Interviewer: What is the target?

Designer: The C-terminal sensor domain of a DeoR-like transcriptional repressor. The site is a helical face with neighbouring loops, rich in acidic side chains. All structures and binding changes here are computed predictions, not observations.

Interviewer: The target sequence is: MGPVADQAIAALHFDLLFLGVHGISVEAGLSTPNLAEAETNRRLVQSARRVVVVADHTKWGTVGLSSFASLGQVDTLVTDSGLPQEARAEVSEHLRRLVVAGEPAEL

The starting antibody Fv is: VH: QVQLQQPGTDLVKPGASVKLSCKASGYDDTSAAMHWVKQRPGQGLEWIGNIDPETGKTNQNEKFKNKATLTVDKSSSTAYMHLSSLTSEDSAVYYCAILKYGARYWGQGTTLTVSS VL: DIVMTQSQKFMSTSVGDRVSVTCKASQNVNDFLAWYQQKPGQSPKALIYSANKRQSGVPDRFTGSGSGTDFTLTISDVQSEDLTEYFCEQTIRRPYTFGGGTKLEIK

Here is the predicted structure of the unmutated complex.
Amino acid sequence: MGPVADQAIAALHFDLLFLGVHGISVEAGLSTPNLAEAETNRRLVQSARRVVVVADHTKWGTVGLSSFASLGQVDTLVTDSGLPQEARAEVSEHLRRLVVAGEPAEL
Amino acid sequence: QVQLQQPGTDLVKPGASVKLSCKASGYDDTSAAMHWVKQRPGQGLEWIGNIDPETGKTNQNEKFKNKATLTVDKSSSTAYMHLSSLTSEDSAVYYCAILKYGARYWGQGTTLTVSS
Amino acid sequence: DIVMTQSQKFMSTSVGDRVSVTCKASQNVNDFLAWYQQKPGQSPKALIYSANKRQSGVPDRFTGSGSGTDFTLTISDVQSEDLTEYFCEQTIRRPYTFGGGTKLEIK
Repeated sequence: MGPVADQAIAALHFDLLFLGVHGISVEAGLSTPNLAEAETNRRLVQSARRVVVVADHTKWGTVGLSSFASLGQVDTLVTDSGLPQEARAEVSEHLRRLVVAGEPAEL
Repeated sequence: QVQLQQPGTDLVKPGASVKLSCKASGYDDTSAAMHWVKQRPGQGLEWIGNIDPETGKTNQNEKFKNKATLTVDKSSSTAYMHLSSLTSEDSAVYYCAILKYGARYWGQGTTLTVSS
Repeated sequence: DIVMTQSQKFMSTSVGDRVSVTCKASQNVNDFLAWYQQKPGQSPKALIYSANKRQSGVPDRFTGSGSGTDFTLTISDVQSEDLTEYFCEQTIRRPYTFGGGTKLEIK
């Protein structure tokens, strides 16, 4: 994404952003191996009221090359049943909501 | 709402041990870890550690490794902290608390007095 | 360990004033910074989470700002019930650590 695209994103206001990520963790936040993607995602997150991250369980604890958002900017993680119990507990300490696909809405 | 119930006071002698309790009630998810925090009079707060009520796994501040032992009784929804070899430095208010979405919900605290 | 420093132990203010309480982390904590209020003889009460998000039921005169290492709790239009103690906590890395506290007093 070039500077023109970044300026266009900065003029937008989203109520809800769904975002896939390569890595999500408490310390590194949301990350990606691609620097250009990181800059675009940073702008999108800054323009959103709520951010929903969609990522399989293998992304929890994974850190990509470039961090683009803190975990505190994430409202909800949507993941799969492979996420272990201790990780689900850690998610609830730092995010408002965890949704585990293929299970009832509660943890 | 989560409610965390702690006894108000306890008085013990130096060199003894004590077991502090924290009973959780309300819509508390059984997966929420229970944290313990020490507050000495006129001083700041120190995180002691936490315990996962489902697995019994703990994370403890190294400073309290040989002082505090954390346990949980799932059937009564009660967490315990055992403090050993008590000295006057252990006189403090001890809180249990949960951490949810970046903020803590605190019990009322137990005031422990270690008196010679 | 991440050291959380509140450089002013006491601050004098008056009802109706605007006051700012600061908290500095020795290492980057992203936005995993909470502010607590503690009245004498009571347990702490959360005011701000994720550096700048107000907890439910907290008056809008309380605002949090900052990220990384420098954080501020601002109280506009100070009320008499606000003349008590405030401290911060980081929850990015164990052991979680607290600031030493700042007591607001009547001028």

How are residues named?

Designer: Numbering is sequential along each chain. Antibody residues carry HC or LC, for heavy or light chain; unprefixed residues are the target's. Each variant is built on and compared with the reference, the best design so far.

Interviewer: What does HC D29L + HC D52N + LC R93V do?

Designer: HC D29 grazes L107, HC D52 grazes E86 and A89, and LC R93 forms a salt bridge with E27. The set is predicted to be tolerated, without gain. HC N52 hydrogen-bonds to the Q85 backbone, perhaps offsetting the bridge that LC V93 cannot make. HC L29 finds no steady partner.

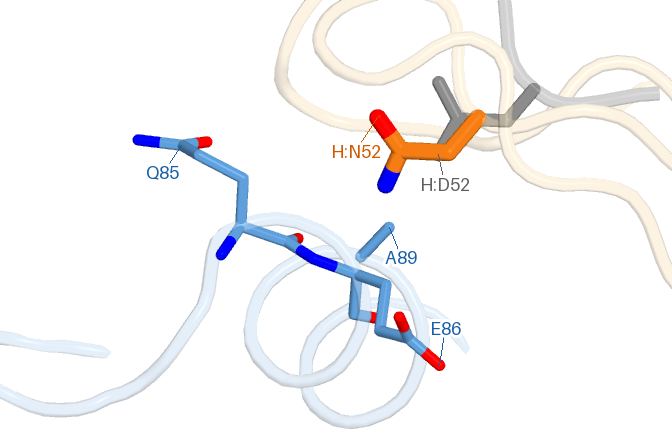
HC D52N with target Q85, E86 and A89; old side chains are gray, new ones orange and target residues blue. Here and below, any dashes link polar atoms that lie close in one sampled model; the discussion ignores those that don't recur across predictions.

Interviewer: And HC Y101R?

Designer: This CDR-H3 tyrosine packs against L95 and R96, while its backbone hydrogen-bonds to those of S92 and E93. The variant is predicted to bind worse. The model cannot place it reliably, so lost aromatic packing is only a possible cause.

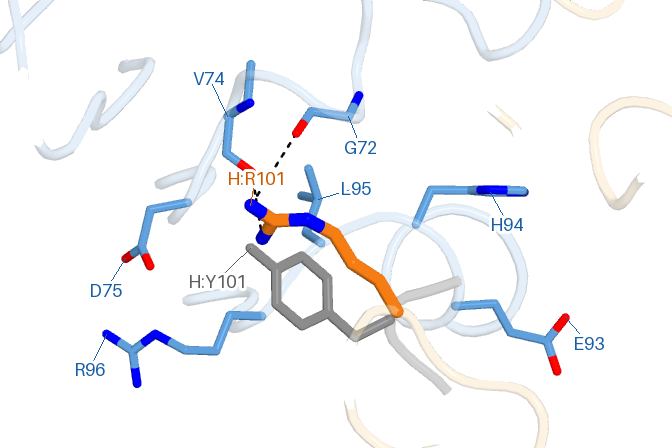
HC Y101R with target D75, E93, L95 and R96.

Interviewer: What about HC S31Y?

Designer: The serine, in CDR-H1, only brushes Q85 and A89. Predicted binding stays about the same. The tyrosine lies against R88 and L98 and hydrogen-bonds to E103, but HC Y101 loses its backbone bond to S92, which may cancel the gain. The starting design remains the reference.

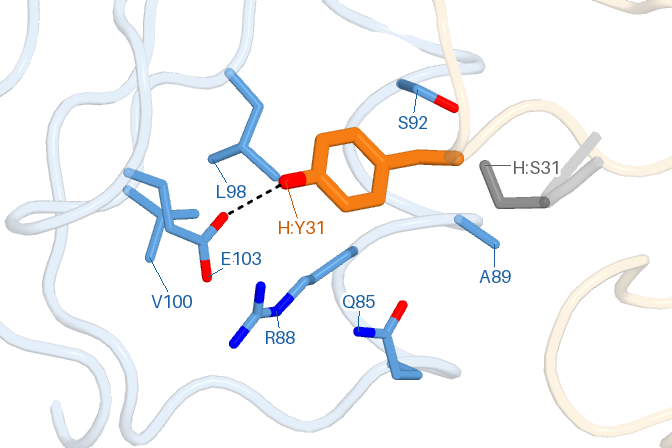
HC S31Y with target R88, L98 and E103.

Interviewer: How does HC S31T + HC G102L + LC F32I fare?

Designer: Besides that serine, it replaces HC G102, backbone-bonded to E93, and LC F32, which rests on V26, L71 and H94. It is far less likely to bind, by the model. No dependable pose emerges. Leucine may crowd the glycine's position, but the substitutions cannot be separated.

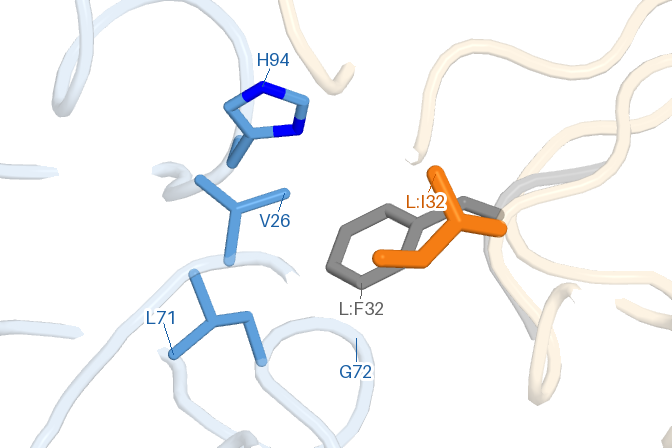
LC F32I with target V26, L71, G72 and H94.

Interviewer: What of HC D29E + HC L99M + LC N30G?

Designer: HC D29 grazes L107, HC L99 packs against E93, and LC N30 hydrogen-bonds to the E27 backbone. Together they are predicted to impair binding. Glycine cannot supply that side-chain bond, but with the pose uncertain, the cause stays open.

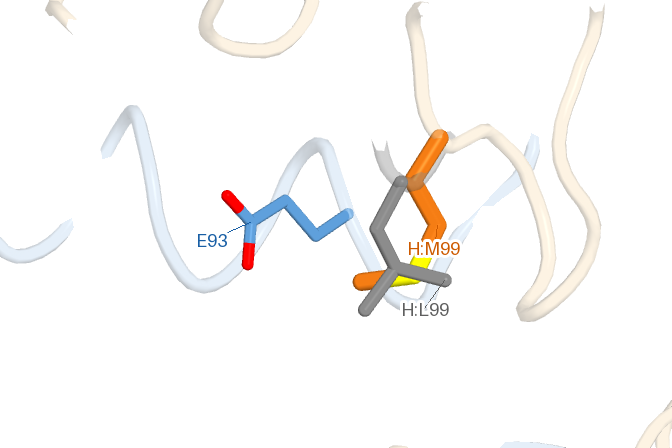
HC L99M with target E93.

Interviewer: And HC D52K + HC K100V + LC F32W?

Designer: HC D52 lightly touches E86 and A89, HC K100 does likewise with S92 and E93, and LC F32 sits against V26, L71 and H94. This combination is predicted to be damaging. Charge and bulk change together, and there is no trustworthy structure to show which matters.

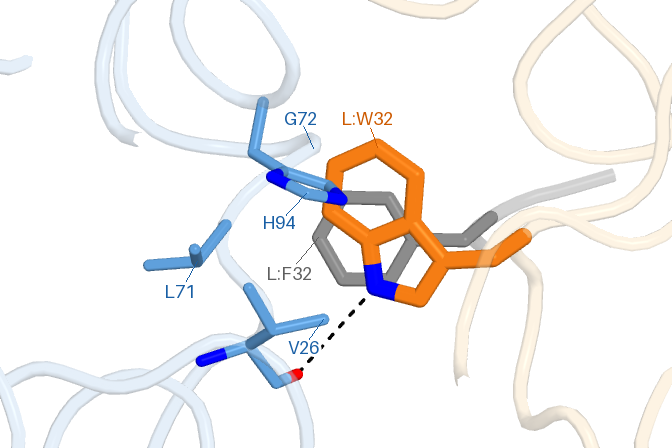
LC F32W with target V26, L71, G72 and H94.

Interviewer: What happens with HC D29M + HC K100Y + LC N30Y?

Designer: The old residues graze L107, brush S92 and E93, and bond to the E27 backbone, respectively. The variant is predicted to bind much worse, again without a reliable pose. Both variants replacing HC K100 remove a positive charge near an acidic surface, though neither isolates that effect.

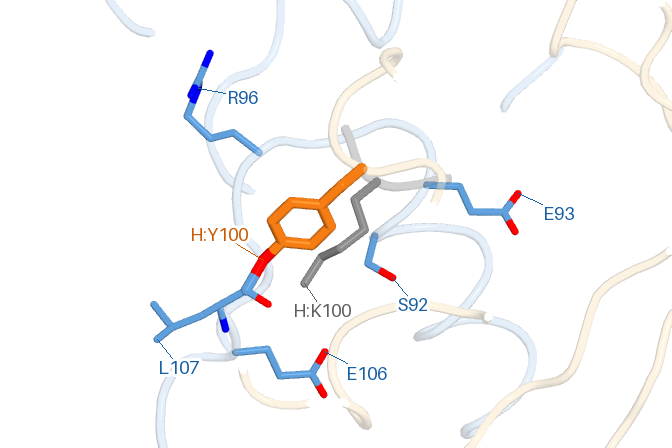
HC K100Y with target S92, E93 and R96.

Interviewer: What about HC A33K?

Designer: This CDR-H1 alanine scarcely reaches E93. The substitution is predicted to improve binding, and the variant becomes the reference. Lysine packs against A89. Its length probably fills unused space, and its charge may suit the nearby glutamates, although no salt bridge appears.

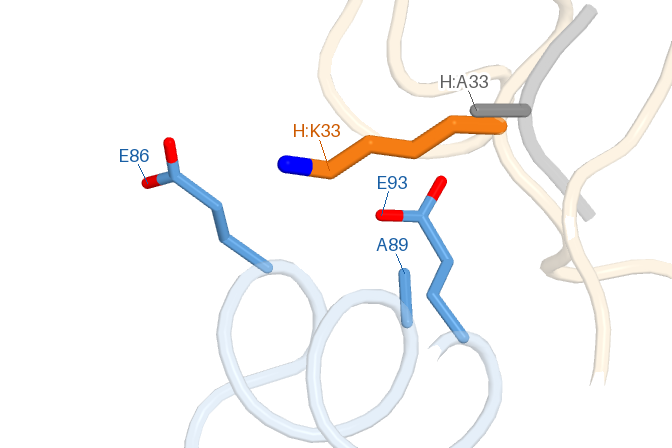
HC A33K with target E86, A89 and E93.

Interviewer: What does HC Y101R do on this background?

Designer: The tyrosine still packs against L95 and R96 and makes backbone bonds to S92 and E93. The variant is less likely to bind, by the model. Arginine keeps only the E93 bond. HC E54 also loses its packing on Q85, and LC K53 and LC T91 their hydrogen bonds to G72 and H94. Here arginine seems to surrender contacts without gaining any.

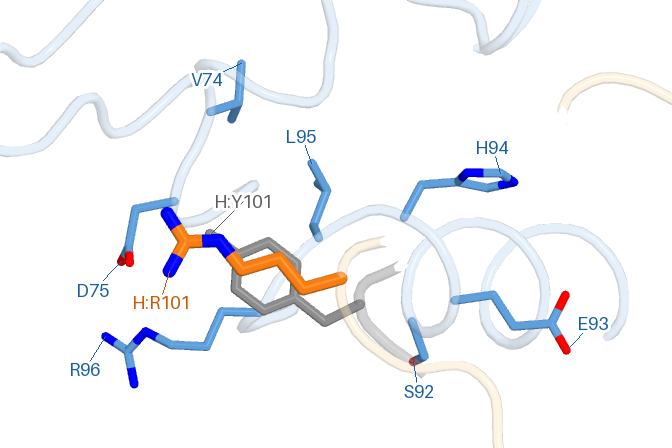
HC Y101R with target S92, E93, L95 and R96.

Interviewer: And HC K33R?

Designer: The lysine rests on A89. Replacing it is predicted to be advantageous, giving a new reference. Arginine packs against A89 and E90 and forms salt bridges with E90 and E93, while LC R94 also gains a bridge to E90. The broad guanidinium group probably spans the helix's glutamates as lysine's single amine does not.

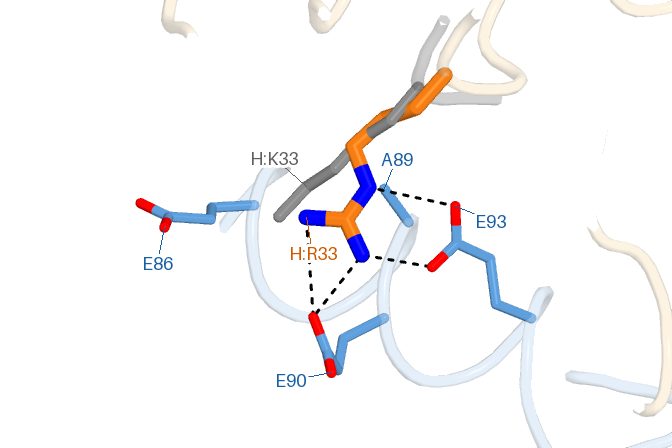
HC K33R with target A89, E90 and E93.

Interviewer: How about HC S31Y + HC Y101R + LC F32T?

Designer: HC S31 brushes Q85, HC Y101 has its usual contacts from S92 to R96, and LC F32 packs against V26, L71, G72 and H94. The variant is predicted to bind better, and all three substitutions carry forward. HC Y31 lies against R88 and L98. HC R101 now forms a salt bridge with D75 while retaining the L95 and R96 packing and the E93 backbone bond. LC T32 only skims H94, and the LC K53 and LC T91 hydrogen bonds disappear.

Perhaps the smaller threonine lets the antibody settle so that arginine reaches D75. But HC R33 is also new since the earlier tries, and no single substitution can take the credit.

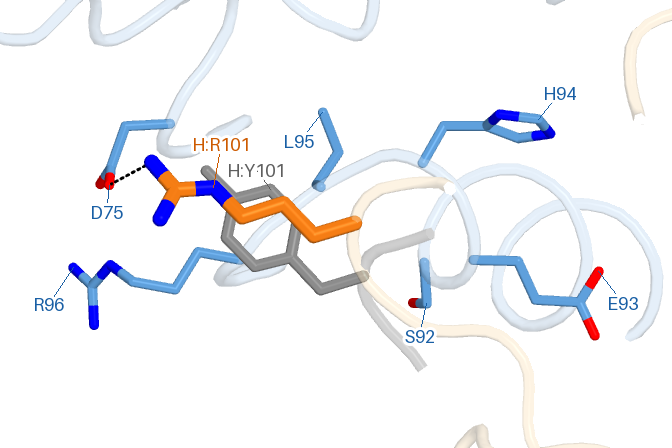
HC Y101R with target D75, E93, L95 and R96.

Interviewer: What does HC L99M do alone?

Designer: The leucine packs against E93. Methionine is predicted to be tolerated, with no clear change. It reaches H94 as well as E93, but HC R101 loses its packing on L95, plausibly an even trade. The reference keeps leucine.

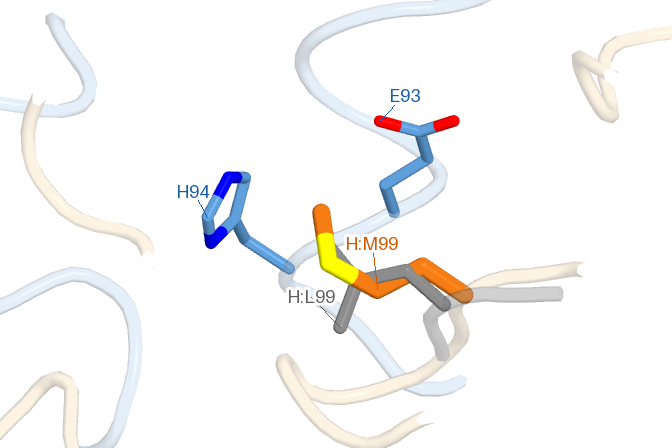
HC L99M with target E93 and H94.

Interviewer: And HC A32P + HC L99M + LC N30G?

Designer: HC A32 has no steady contact, HC L99 rests on E93, and LC N30 bonds to the E27 backbone. By the model, this variant is about as likely to bind, so the reference stands. Methionine again touches E93 and H94, while proline and glycine make no lasting contact. The asparagine's bond seems dispensable in this setting.

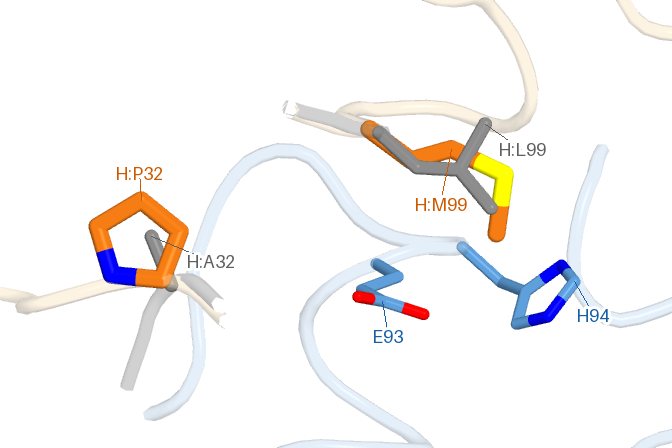
HC L99M and HC A32P with target E93 and H94.

Interviewer: What about HC A103L?

Designer: This CDR-H3 alanine has no steady contact with the target. The substitution is predicted to impair binding severely. Leucine has none either, yet its neighbours rearrange. HC K100 gains contacts with E93 and the L95 backbone. HC R101 bonds to the G72 backbone but loses D75 and R96, and HC L99 leaves E93. The extra bulk probably displaces the loop.

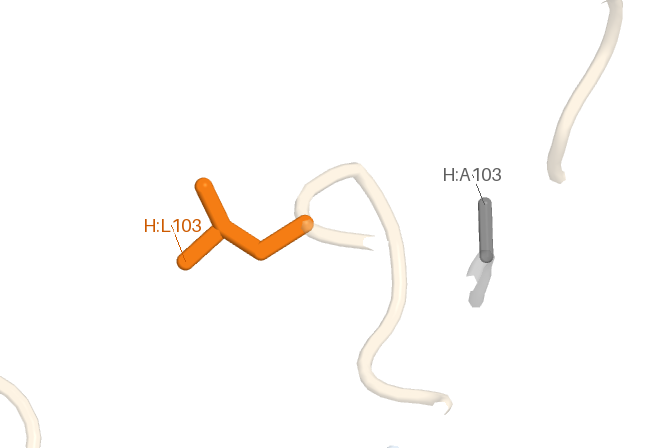
HC A103L, with the old binder laid onto the new pose and no target residue close enough to draw.

Interviewer: And HC G102L?

Designer: The glycine's backbone hydrogen-bonds to that of E93. The variant is predicted to bind worse. Leucine packs against R96 and HC Y31 picks up Q85, but the backbone bond goes, as do HC L99's packing on E93 and HC R101's contacts with D75 and R96. Glycine probably lets the loop approach more closely than leucine can.

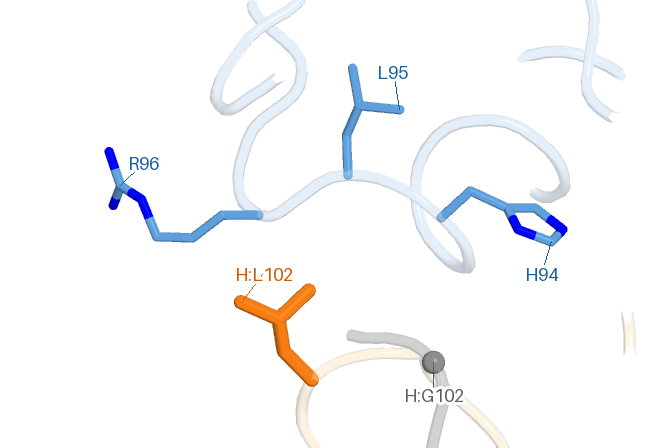
HC G102L, with the old binder laid onto the new pose, beside target H94, L95 and R96.

Interviewer: Which design is best overall?

Designer: The one carrying HC S31Y + HC A33R + HC Y101R + LC F32T. It is predicted to bind far better than the start, with a confidently modelled interface. Its sequence is: VH: QVQLQQPGTDLVKPGASVKLSCKASGYDDTYARMHWVKQRPGQGLEWIGNIDPETGKTNQNEKFKNKATLTVDKSSSTAYMHLSSLTSEDSAVYYCAILKRGARYWGQGTTLTVSS VL: DIVMTQSQKFMSTSVGDRVSVTCKASQNVNDTLAWYQQKPGQSPKALIYSANKRQSGVPDRFTGSGSGTDFTLTISDVQSEDLTEYFCEQTIRRPYTFGGGTKLEIK

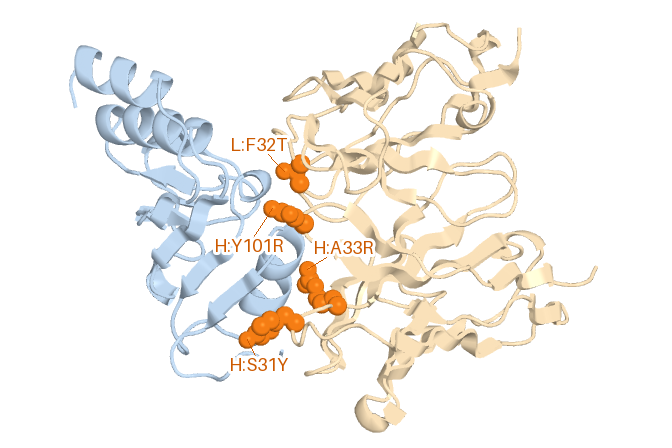
The final complex, with the target pale blue, the binder pale orange and side chains that differ from the start as orange spheres.

Interviewer: So what does this target want from a binder?

Designer: The predictions favor positive side chains facing its acidic ones. The clearest case is position HC 33, where arginine, bridging E90 and E93, outdoes lysine, which outdoes alanine. HC K57 pairs with E86, LC R93 with E27 and LC R94 with E90, while HC H35 hydrogen-bonds to E93.

They also favor CDR-H3 lying close along S92 to R96, with leucine or methionine at HC 99, glycine at HC 102 and a small alanine at HC 103. HC R101 reaching D75, aromatic HC Y31 against R88 and L98, and small LC T32 are supported only as a set, alongside HC R33.

The predictions argue against bulk at HC 102 or HC 103, and against swapping HC Y101 for arginine where it finds no acidic partner. A new contact seems to help little when it costs the loop its existing hold.